The starting design was an antibody Fv modelled against the heme-binding domain of human cytochrome b5 domain-containing protein 1.

Target: RRYFTPAEVAQHNRPEDLWVSYLGRVYDLTSLAQEYKGNLLLKPIVEVAGQDISHWFDPKTRDIRKH

Starting design: VH: EVQLVESGGGLVQPGGSLRLSCAASGFTISKSNMNWVRQAPGKGLEWVGEIPPFLSVETTHYAESVKGRFTISRDDSKNSLYLQMNSLKTEDTAVYYCAREGDPLYLLLFGEDPEAPWGQGTTVTVSS VL: DIVMTQTPLSLSVTPGQPASISCKSSQSLQLYPGVSGLNWVLQKPGQSPQRLIYEGSNRASGVPDRFSGSGSGTDFTLKISRVEAEDVGVYYCMQTFDDPTFGQGTKLEIK

The two are predicted to dock like this:
């Protein structure tokens, strides 16, 4: 199984080339960000391009409630 | 109801090939980590390989014991998973299960059911 | 590969008594603080496996609350607070931190 470093994930930080990591897995969300779904959690995807979003789930850390 | 049903097992000679199928219902197979796991007679469970969900950057990957001989694929239009087994050896004799592992991001974004069913298994016997 | 070591390999329990199964991994299974890539699976006689615990401590849907998982890092425990006859079978720990690997299994029997 290939692992990606934070630096490798961060290279994919544009709306047309958009990766995130979540709970140790890496995802290409480019098609999802362009499709513009009505799902509330997808709203700020471009803002987190190339980042780890594991903290999104934690109600104590902030980003879902602030965005 | 979430369900997995394997088929395609049988008796095959060493060096032969066999294709296993796994039909999924009650969930979308491309949104899950799908696994093949086998169990030799009287033995424990052994992971065979995984095909990640559509959005994953990761690719299909395999246990070292089957790498280069086995190929996992899925057909999204049939909601089905496949295991193509080539160059079979007697040590490949086992019951083969397909199993769903929910994906954390799909659960976060889409509220996918966290159920992780295993199928009933299909038996492969590799014998001269 | 991550090696998973279960103890004991066999367990005989009087109905109504507690049971405990240990699982140790050759490296940390931590995915995120409070989240481990560790599952517990039960295979009842003549049946296919079924998941009991995921992410270290979360019970799967339909699993009775007498089953609990705990632990972190490399050390994990499955506990059954009061064993019932339907609990017989082989219990496996399975890591999903990397390519999955299983412990050897623990056979639970009723005494």
């Amino acid at each position: 199984r290939r692992y990606f470093t934070p630096a490798e994930v961060a290279q994919h930080n544009r709306p047309e080339d958009l990766w995130v990591s979540y709970l140790g897995r890496v995802y290409d969300l480019t098609s999802l960000a362009q499709e513009y779904k009505g799902n509330l959690l997808l709203k700020p995807i471009v803002e987190v391009a190339g980042q780890d979003i594991s903290h999104w789930f934690d109600p104590k850390t902030r980003d879902i409630r602030k965005h | 109801e979430v369900q997995l049903v394997e088929s395609g097992g049988g008796l095959v000679q060493p060096g032969g090939s066999l294709r296993l199928s796994c039909a999924a219902s009650g969930f979308t197979i491309s949104k899950s980590n799908m696994n093949w796991v086998r169990q030799a007679p009287g033995k424990g469970l052994e992971w065979v390989g995984e095909i990640p969900p559509f959005l994953s950057v990761e690719t299909t990957h395999y246990a070292e014991s089957v790498k280069g001989r086995f190929t996992i694929s899925r057909d999204d239009s049939k909601n089905s998973l496949y295991l193509q087994m080539n160059s079979l050896k007697t040590e490949d004799t086992a019951v083969y299960y397909c199993a769903r592992e929910g994906d954390p991001l799909y659960l976060l974004l889409f509220g996918e059911d966290p159920e992780a069913p295993w199928g009933q298994g299909t038996t492969v016997t590799v014998s001269s | 590969d991550i090696v998973m070591t279960q103890t004991p390999l066999s367990l005989s329990v009087t109905p109504g008594q507690p049971a405990s199964i240990s699982c140790k991994s050759s490296q940390s299974l931590q995915l995120y603080p409070g989240v481990s890539g560790l599952n517990w699976v039960l295979q009842k006689p003549g049946q296919s496996p079924q998941r009991l615990i995921y992410e270290g401590s979360n019970r799967a849907s339909g699993v009775p609350d007498r089953f609990s998982g705990s632990g972190s890092g490399t050390d994990f425990t499955l506990k059954i607070s009061r064993v019932e006859a339907e609990d017989v079978g082989v219990y496996y720990c399975m890591q999903t931190f990397d390519d999955p690997t299983f412990g050897q299994g623990t056979k639970l029997e009723i005494k």

All structures and changes in binding were predicted by computation, and none was checked by measurement. Binder residues carry H: (heavy chain) or L: (light chain), and target residues have no prefix. Numbering is sequential along each chain.

CDR-H2 lay along a target strand, with backbone hydrogen bonds from H:L55 to D28 and from H:V57 to V26. H:V57 also nestled against F4 and W19. H:E50, H:E58 and H:E101 formed salt bridges with R25. In CDR-H3, H:L105 and H:L108 covered an aromatic surface made of Y22, Y27 and F57. CDR-L1 rested on L23, S54 and H55, and CDR-L3 hydrogen-bonded to R1 and Y3.

Each variant was built on and compared with the template, meaning the best design up to that point.

## Variant 1: H:58, H:105, H:108

The variant with E to K at position H:58, L to I at H:105 and L to V at H:108 probably bound far less strongly, and it was discarded. H:E58 had paired with R1 and R25, so lysine may have been repelled. The β-branched replacements may also have fitted the aromatic surface less well than the leucines. No reliable pose emerged to check either idea.

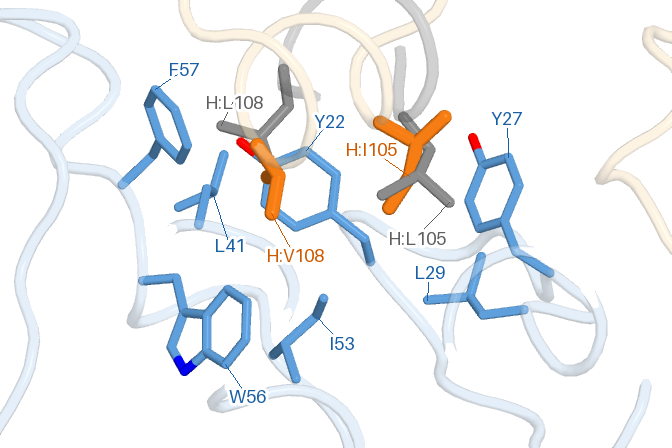
L to V at H:108 and L to I at H:105 are shown with old side chains gray, new ones orange and target residues, including Y22, Y27 and F57, blue. Throughout, dashed lines are the polar contacts of just the one model drawn; only those that persist from model to model count as bonds in the text.

## Variant 2: H:58, H:103, H:108, H:110

Swapping E to D at position H:58, D to V at H:103, L to F at H:108 and F to Y at H:110 left predicted affinity about the same, so the template stayed. H:F108 reached F57, R62 and I64, and H:Y110 leaned on L32. However, the shorter H:D58 lost both salt bridges, and H:V103 lost the hydrogen bond to Y27. Gains and losses may have cancelled.

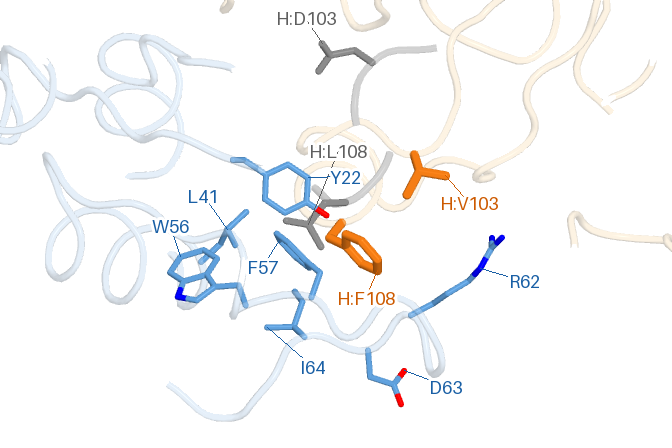
L to F at H:108 and D to V at H:103 are shown with Y22, F57, R62 and I64.

## Variant 3: H:107, H:108, H:113

Once L to K at position H:107, L to F at H:108 and D to T at H:113 were introduced, the design became a tighter binder in the prediction, and the new template. H:L107 had held no steady contact, whereas lysine formed a salt bridge with D63. H:F108 left Y22 and spread its ring over W56, F57 and I64, while H:113 stayed out of contact. Charge pairing and aromatic packing both plausibly helped, but neither was tested alone.

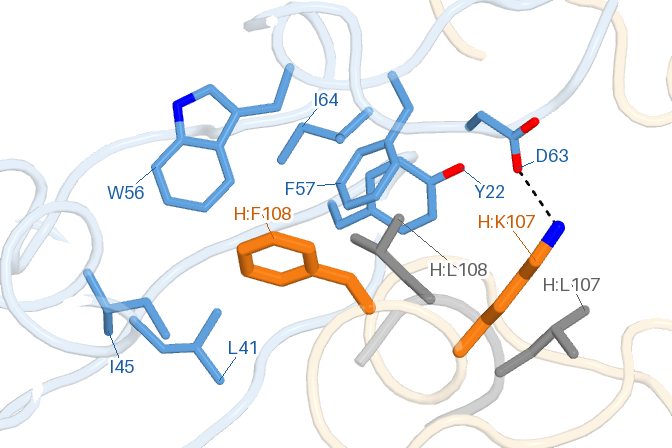
L to F at H:108 and L to K at H:107 are shown with W56, F57, D63 and I64.

## Variant 4: H:54, H:103, H:106, L:32

In this binder, F to P at position H:54, D to V at H:103, Y to M at H:106 and Y to G at L:32 hardly altered predicted binding and were not kept. Glycine gave up the contacts of L:Y32 with L23, S54 and H55. H:M106 lost touch with Y27, H:V103 met that ring without a hydrogen bond, and H:54 remained unengaged. An even result like this can conceal opposing effects.

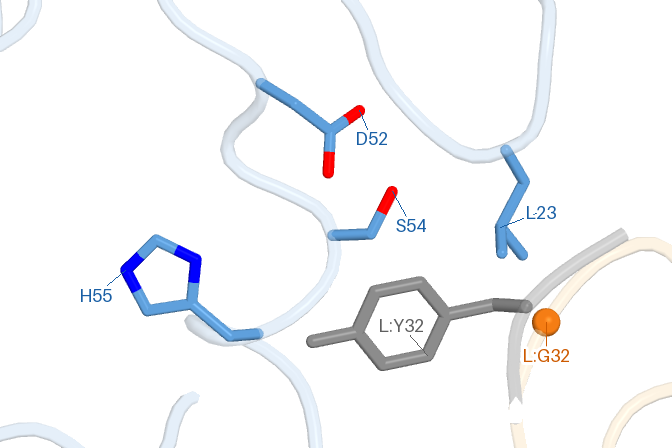
Y to G at L:32 is shown with L23, S54 and H55.

## Variant 5: H:102, H:104

With G to P at position H:102 and P to A at H:104, the binder was predicted to be slightly tighter than the template, which it replaced. H:102 still only grazed R62, and alanine met Y22, F57 and R62 as proline had. The contacts did not explain the gain, though moving the proline may have favored a useful loop shape.

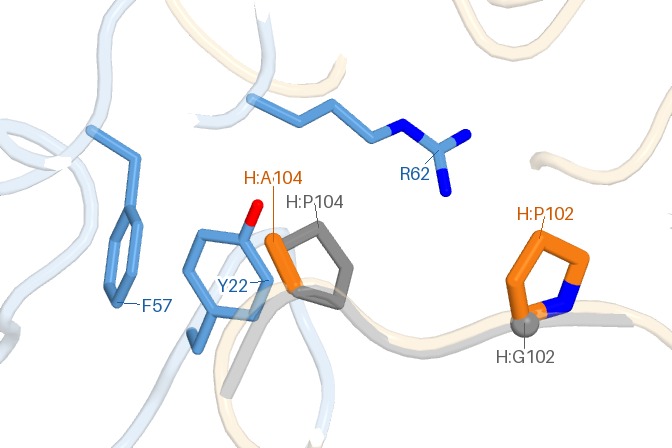
P to A at H:104 and G to P at H:102 are shown with Y22, F57 and R62.

## Variant 6: H:105, H:108, L:97

According to the structural model, L to Y at position H:105, F to Q at H:108 and F to Y at L:97 greatly decreased binding, and all were dropped. The binder took a different pose. H:105 lost Y27 and I53, H:108 lost W56, F57 and I64, and L:97 lost its backbone hydrogen bond to R1. Polar glutamine probably suited the hydrophobic patch poorly, and tyrosine may have been too bulky at H:105.

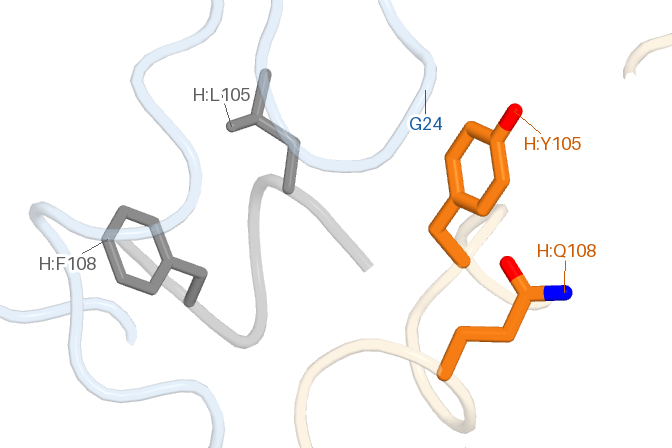
L to Y at H:105 and F to Q at H:108 are shown with G24, with the old binder laid onto the new pose.

## Variant 7: H:50, H:55, H:57, L:58

The variant with E to D at position H:50, L to H at H:55, V to Y at H:57 and N to D at L:58 was expected to bind far less strongly and was set aside. H:D50 paired with R1 instead of R25, H:55 shifted from L29 to Y27, and L:D58 lost the hydrogen bond to the P59 backbone. H:Y57 no longer lay against Y27 or D28. Both CDR-H2 backbone bonds survived, suggesting that strand pairing alone was not enough.

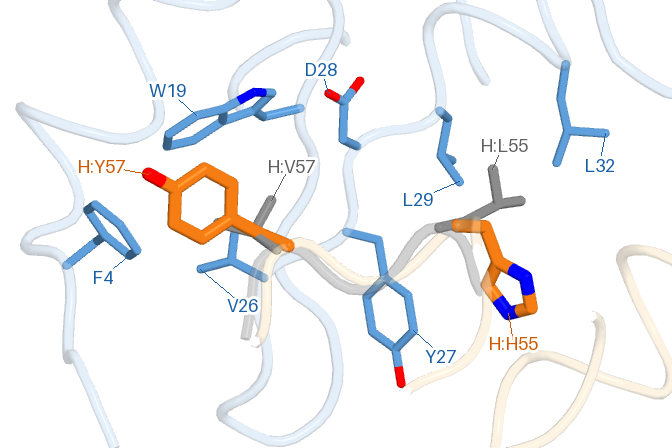
V to Y at H:57 and L to H at H:55 are shown with F4, W19 and V26 through L29.

## Variant 8: H:53, H:106, H:114, L:34

Swapping P to T at position H:53, Y to M at H:106, P to L at H:114 and G to D at L:34 slightly boosted computed affinity, and all four were carried forward. H:L114 gained contact with R62, perhaps a useful extension of the interface. H:T53 now brushed Y27, H:M106 stayed against that ring, and L:34 still skimmed P59. H:E58 traded its R25 salt bridge for a hydrogen bond to the V26 backbone. No single swap could be credited.

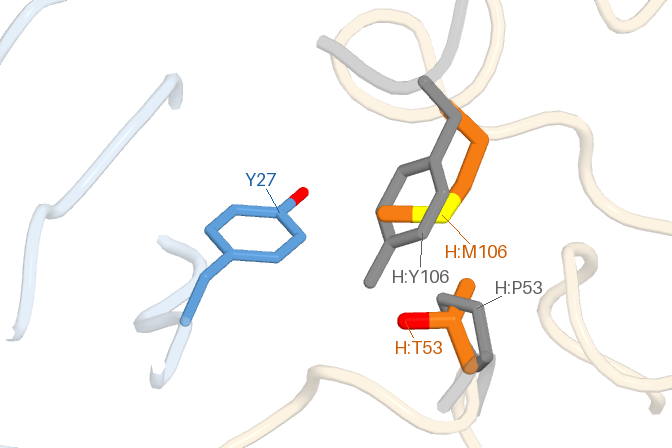
Y to M at H:106 and P to T at H:53 are shown with Y27.

## Variant 9: H:53, H:55, H:57, H:105

Once T to F at position H:53, L to N at H:55, V to M at H:57 and L to N at H:105 were introduced, predicted binding became far weaker, and the template stood. The complex could not be modelled with confidence. H:L55 and H:V57 had secured the strand and H:L105 had covered Y27, so these swaps may have disturbed both heavy-chain anchors at once.

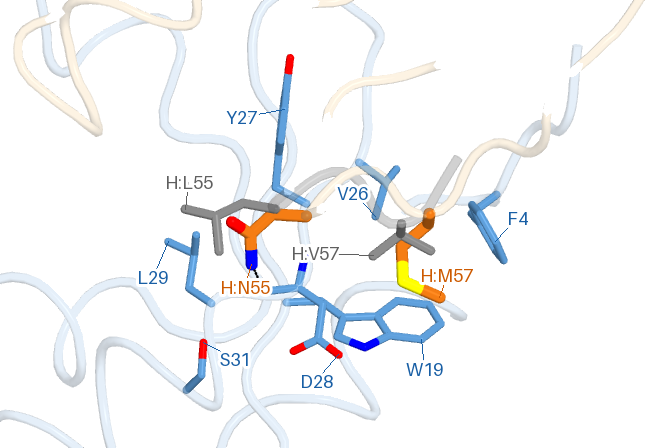
V to M at H:57 and L to N at H:55 are shown with F4, W19, V26 and D28.

## Variant 10: L:60

In this binder, A to D at position L:60 did not appreciably alter predicted binding and was not retained. Neither residue made steady contact with the target, so the added charge presumably had little to act on.

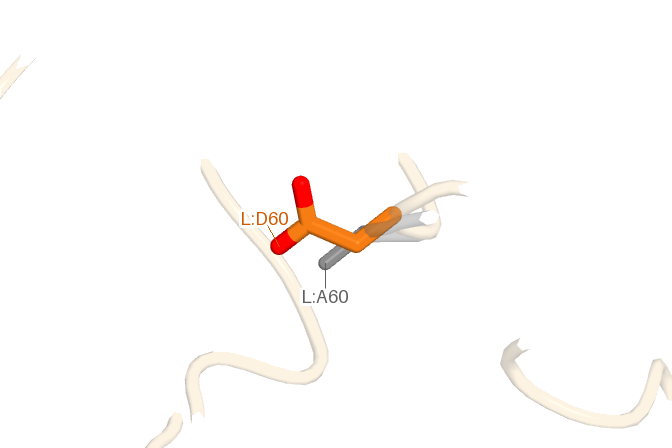
A to D at L:60 is shown, with no target residue close enough to draw.

## Variant 11: H:55, H:57, L:57

According to the model, L to W at position H:55, V to I at H:57 and S to W at L:57 decreased binding, so the template was unchanged. Isoleucine kept all of valine's partners, H:W55 added L29, and L:W57 pressed more closely on K60. Nearby, hydrogen bonds from H:N33 to R25 and H:E58 to V26 disappeared, although H:E58 regained its salt bridge. These contacts gave no clear explanation, but larger side chains may have strained the fit.

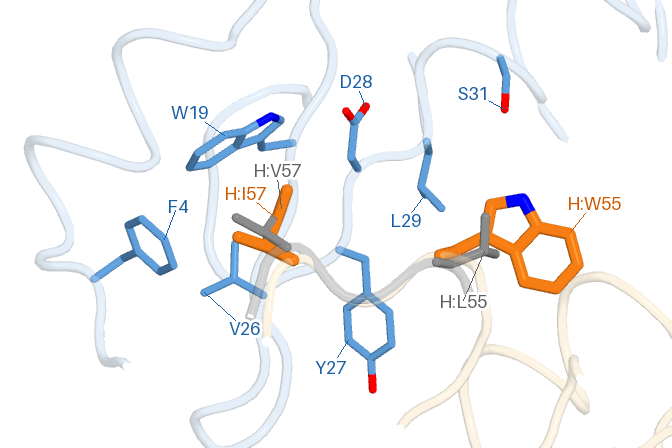
V to I at H:57 and L to W at H:55 are shown with F4, W19, V26 and L29.

## Variant 12: H:55, H:106, H:107, H:113

With L to G at position H:55, M to Y at H:106, K to L at H:107 and T to D at H:113, the binder was predicted to be far looser than the template and was discarded. The last three swaps restored starting residues: H:Y106 touched Y27 and L32, H:L107 exchanged the D63 salt bridge for contact with R62, and H:D113 remained free. H:G55 kept the backbone bond to D28. The lost charge pair and glycine's flexibility were both plausible causes.

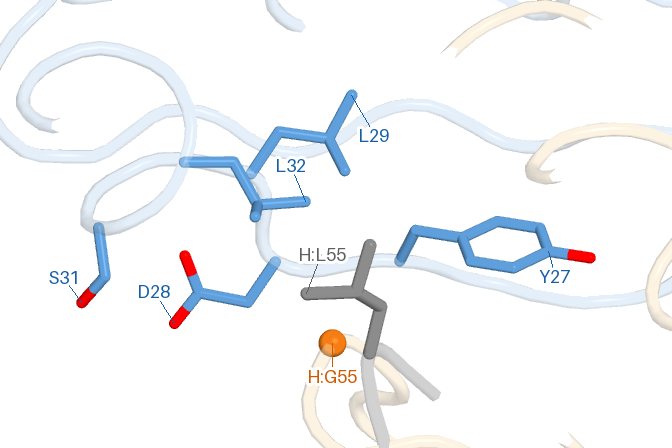
L to G at H:55 is shown with Y27, D28, L29 and L32.

## Variant 13: H:56, H:105, L:58

The variant with S to L at position H:56, L to M at H:105 and N to D at L:58 was expected to bind about as strongly and was not adopted. H:L56 settled on R25 and Y27, and H:M105 reached beyond Y27 to Y22, I53 and F57. L:D58 replaced the hydrogen bond to P59 with a salt bridge to K60. Losses elsewhere, including the bond from H:N33 to R25, may have offset the added contacts.

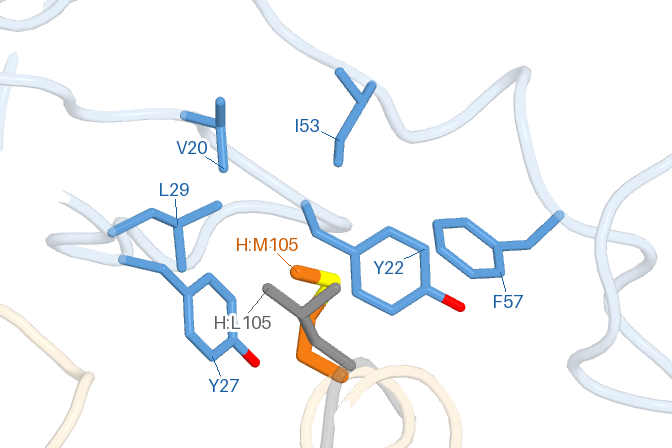
L to M at H:105 is shown with Y22, Y27, I53 and F57.

## Variant 14: H:103

Swapping D to V at position H:103 boosted predicted affinity, and this variant became the template. Aspartate had hydrogen-bonded to Y27, whereas valine lay against both Y22 and Y27, and neighboring H:A104 regained F57. A nonpolar side chain probably suited these rings better than a charged one, which is costly to shield from water. Variants 2 and 4 had contained the same swap, but their other changes or earlier templates may have masked its benefit.

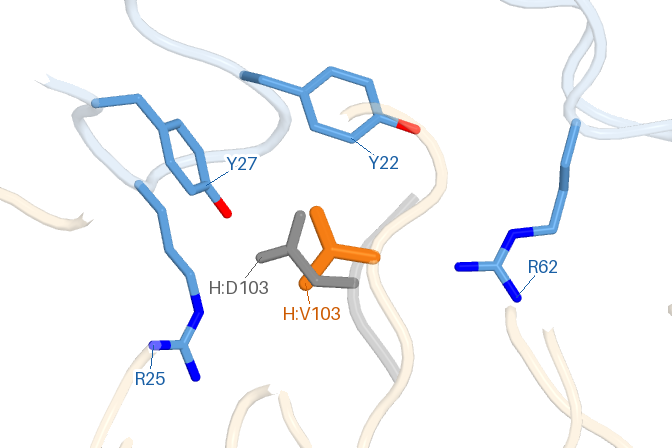
D to V at H:103 is shown with Y22, R25, Y27 and R62.

## The resulting design and the target's preferences

Variant 14 was the best overall, combining its own swap with those of variants 3, 5 and 8. It had a confidently modelled interface and was predicted to bind far better than the start.

Final design: VH: EVQLVESGGGLVQPGGSLRLSCAASGFTISKSNMNWVRQAPGKGLEWVGEIPTFLSVETTHYAESVKGRFTISRDDSKNSLYLQMNSLKTEDTAVYYCAREPVALMKFLFGETLEAPWGQGTTVTVSS VL: DIVMTQTPLSLSVTPGQPASISCKSSQSLQLYPDVSGLNWVLQKPGQSPQRLIYEGSNRASGVPDRFSGSGSGTDFTLKISRVEAEDVGVYYCMQTFDDPTFGQGTKLEIK

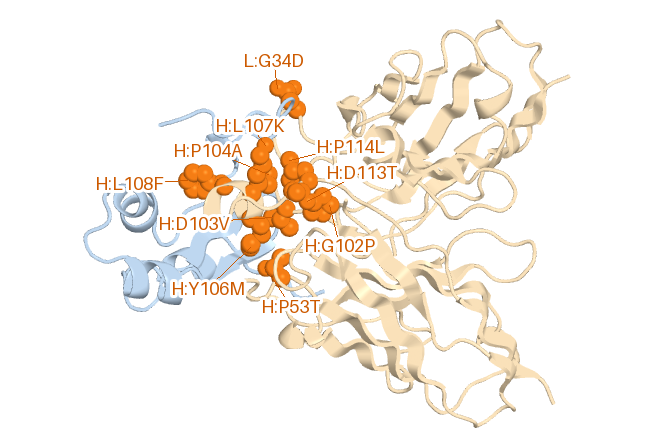
The whole final complex is shown with the target pale blue, the binder pale orange and side chains that differ from the start as orange spheres.

The predictions favored a largely hydrophobic CDR-H3 over the target's aromatic surface: valine at H:103, leucine or perhaps methionine at H:105, and phenylalanine at H:108 against W56, F57 and I64. They also favored CDR-H2 paired with the target strand, with leucine at H:55 and a compact valine at H:57. Around these anchors, the better designs placed H:K107 beside D63 and kept H:E50 and H:E58 near R25.

The combinations to avoid were those that enlarged H:57, put glycine at H:55, placed polar amides at H:105 or H:108, reversed the charge at H:58 or removed it at H:107. Only the benefit of valine at H:103 was isolated by a single swap, so the other preferences remained inferences from grouped changes.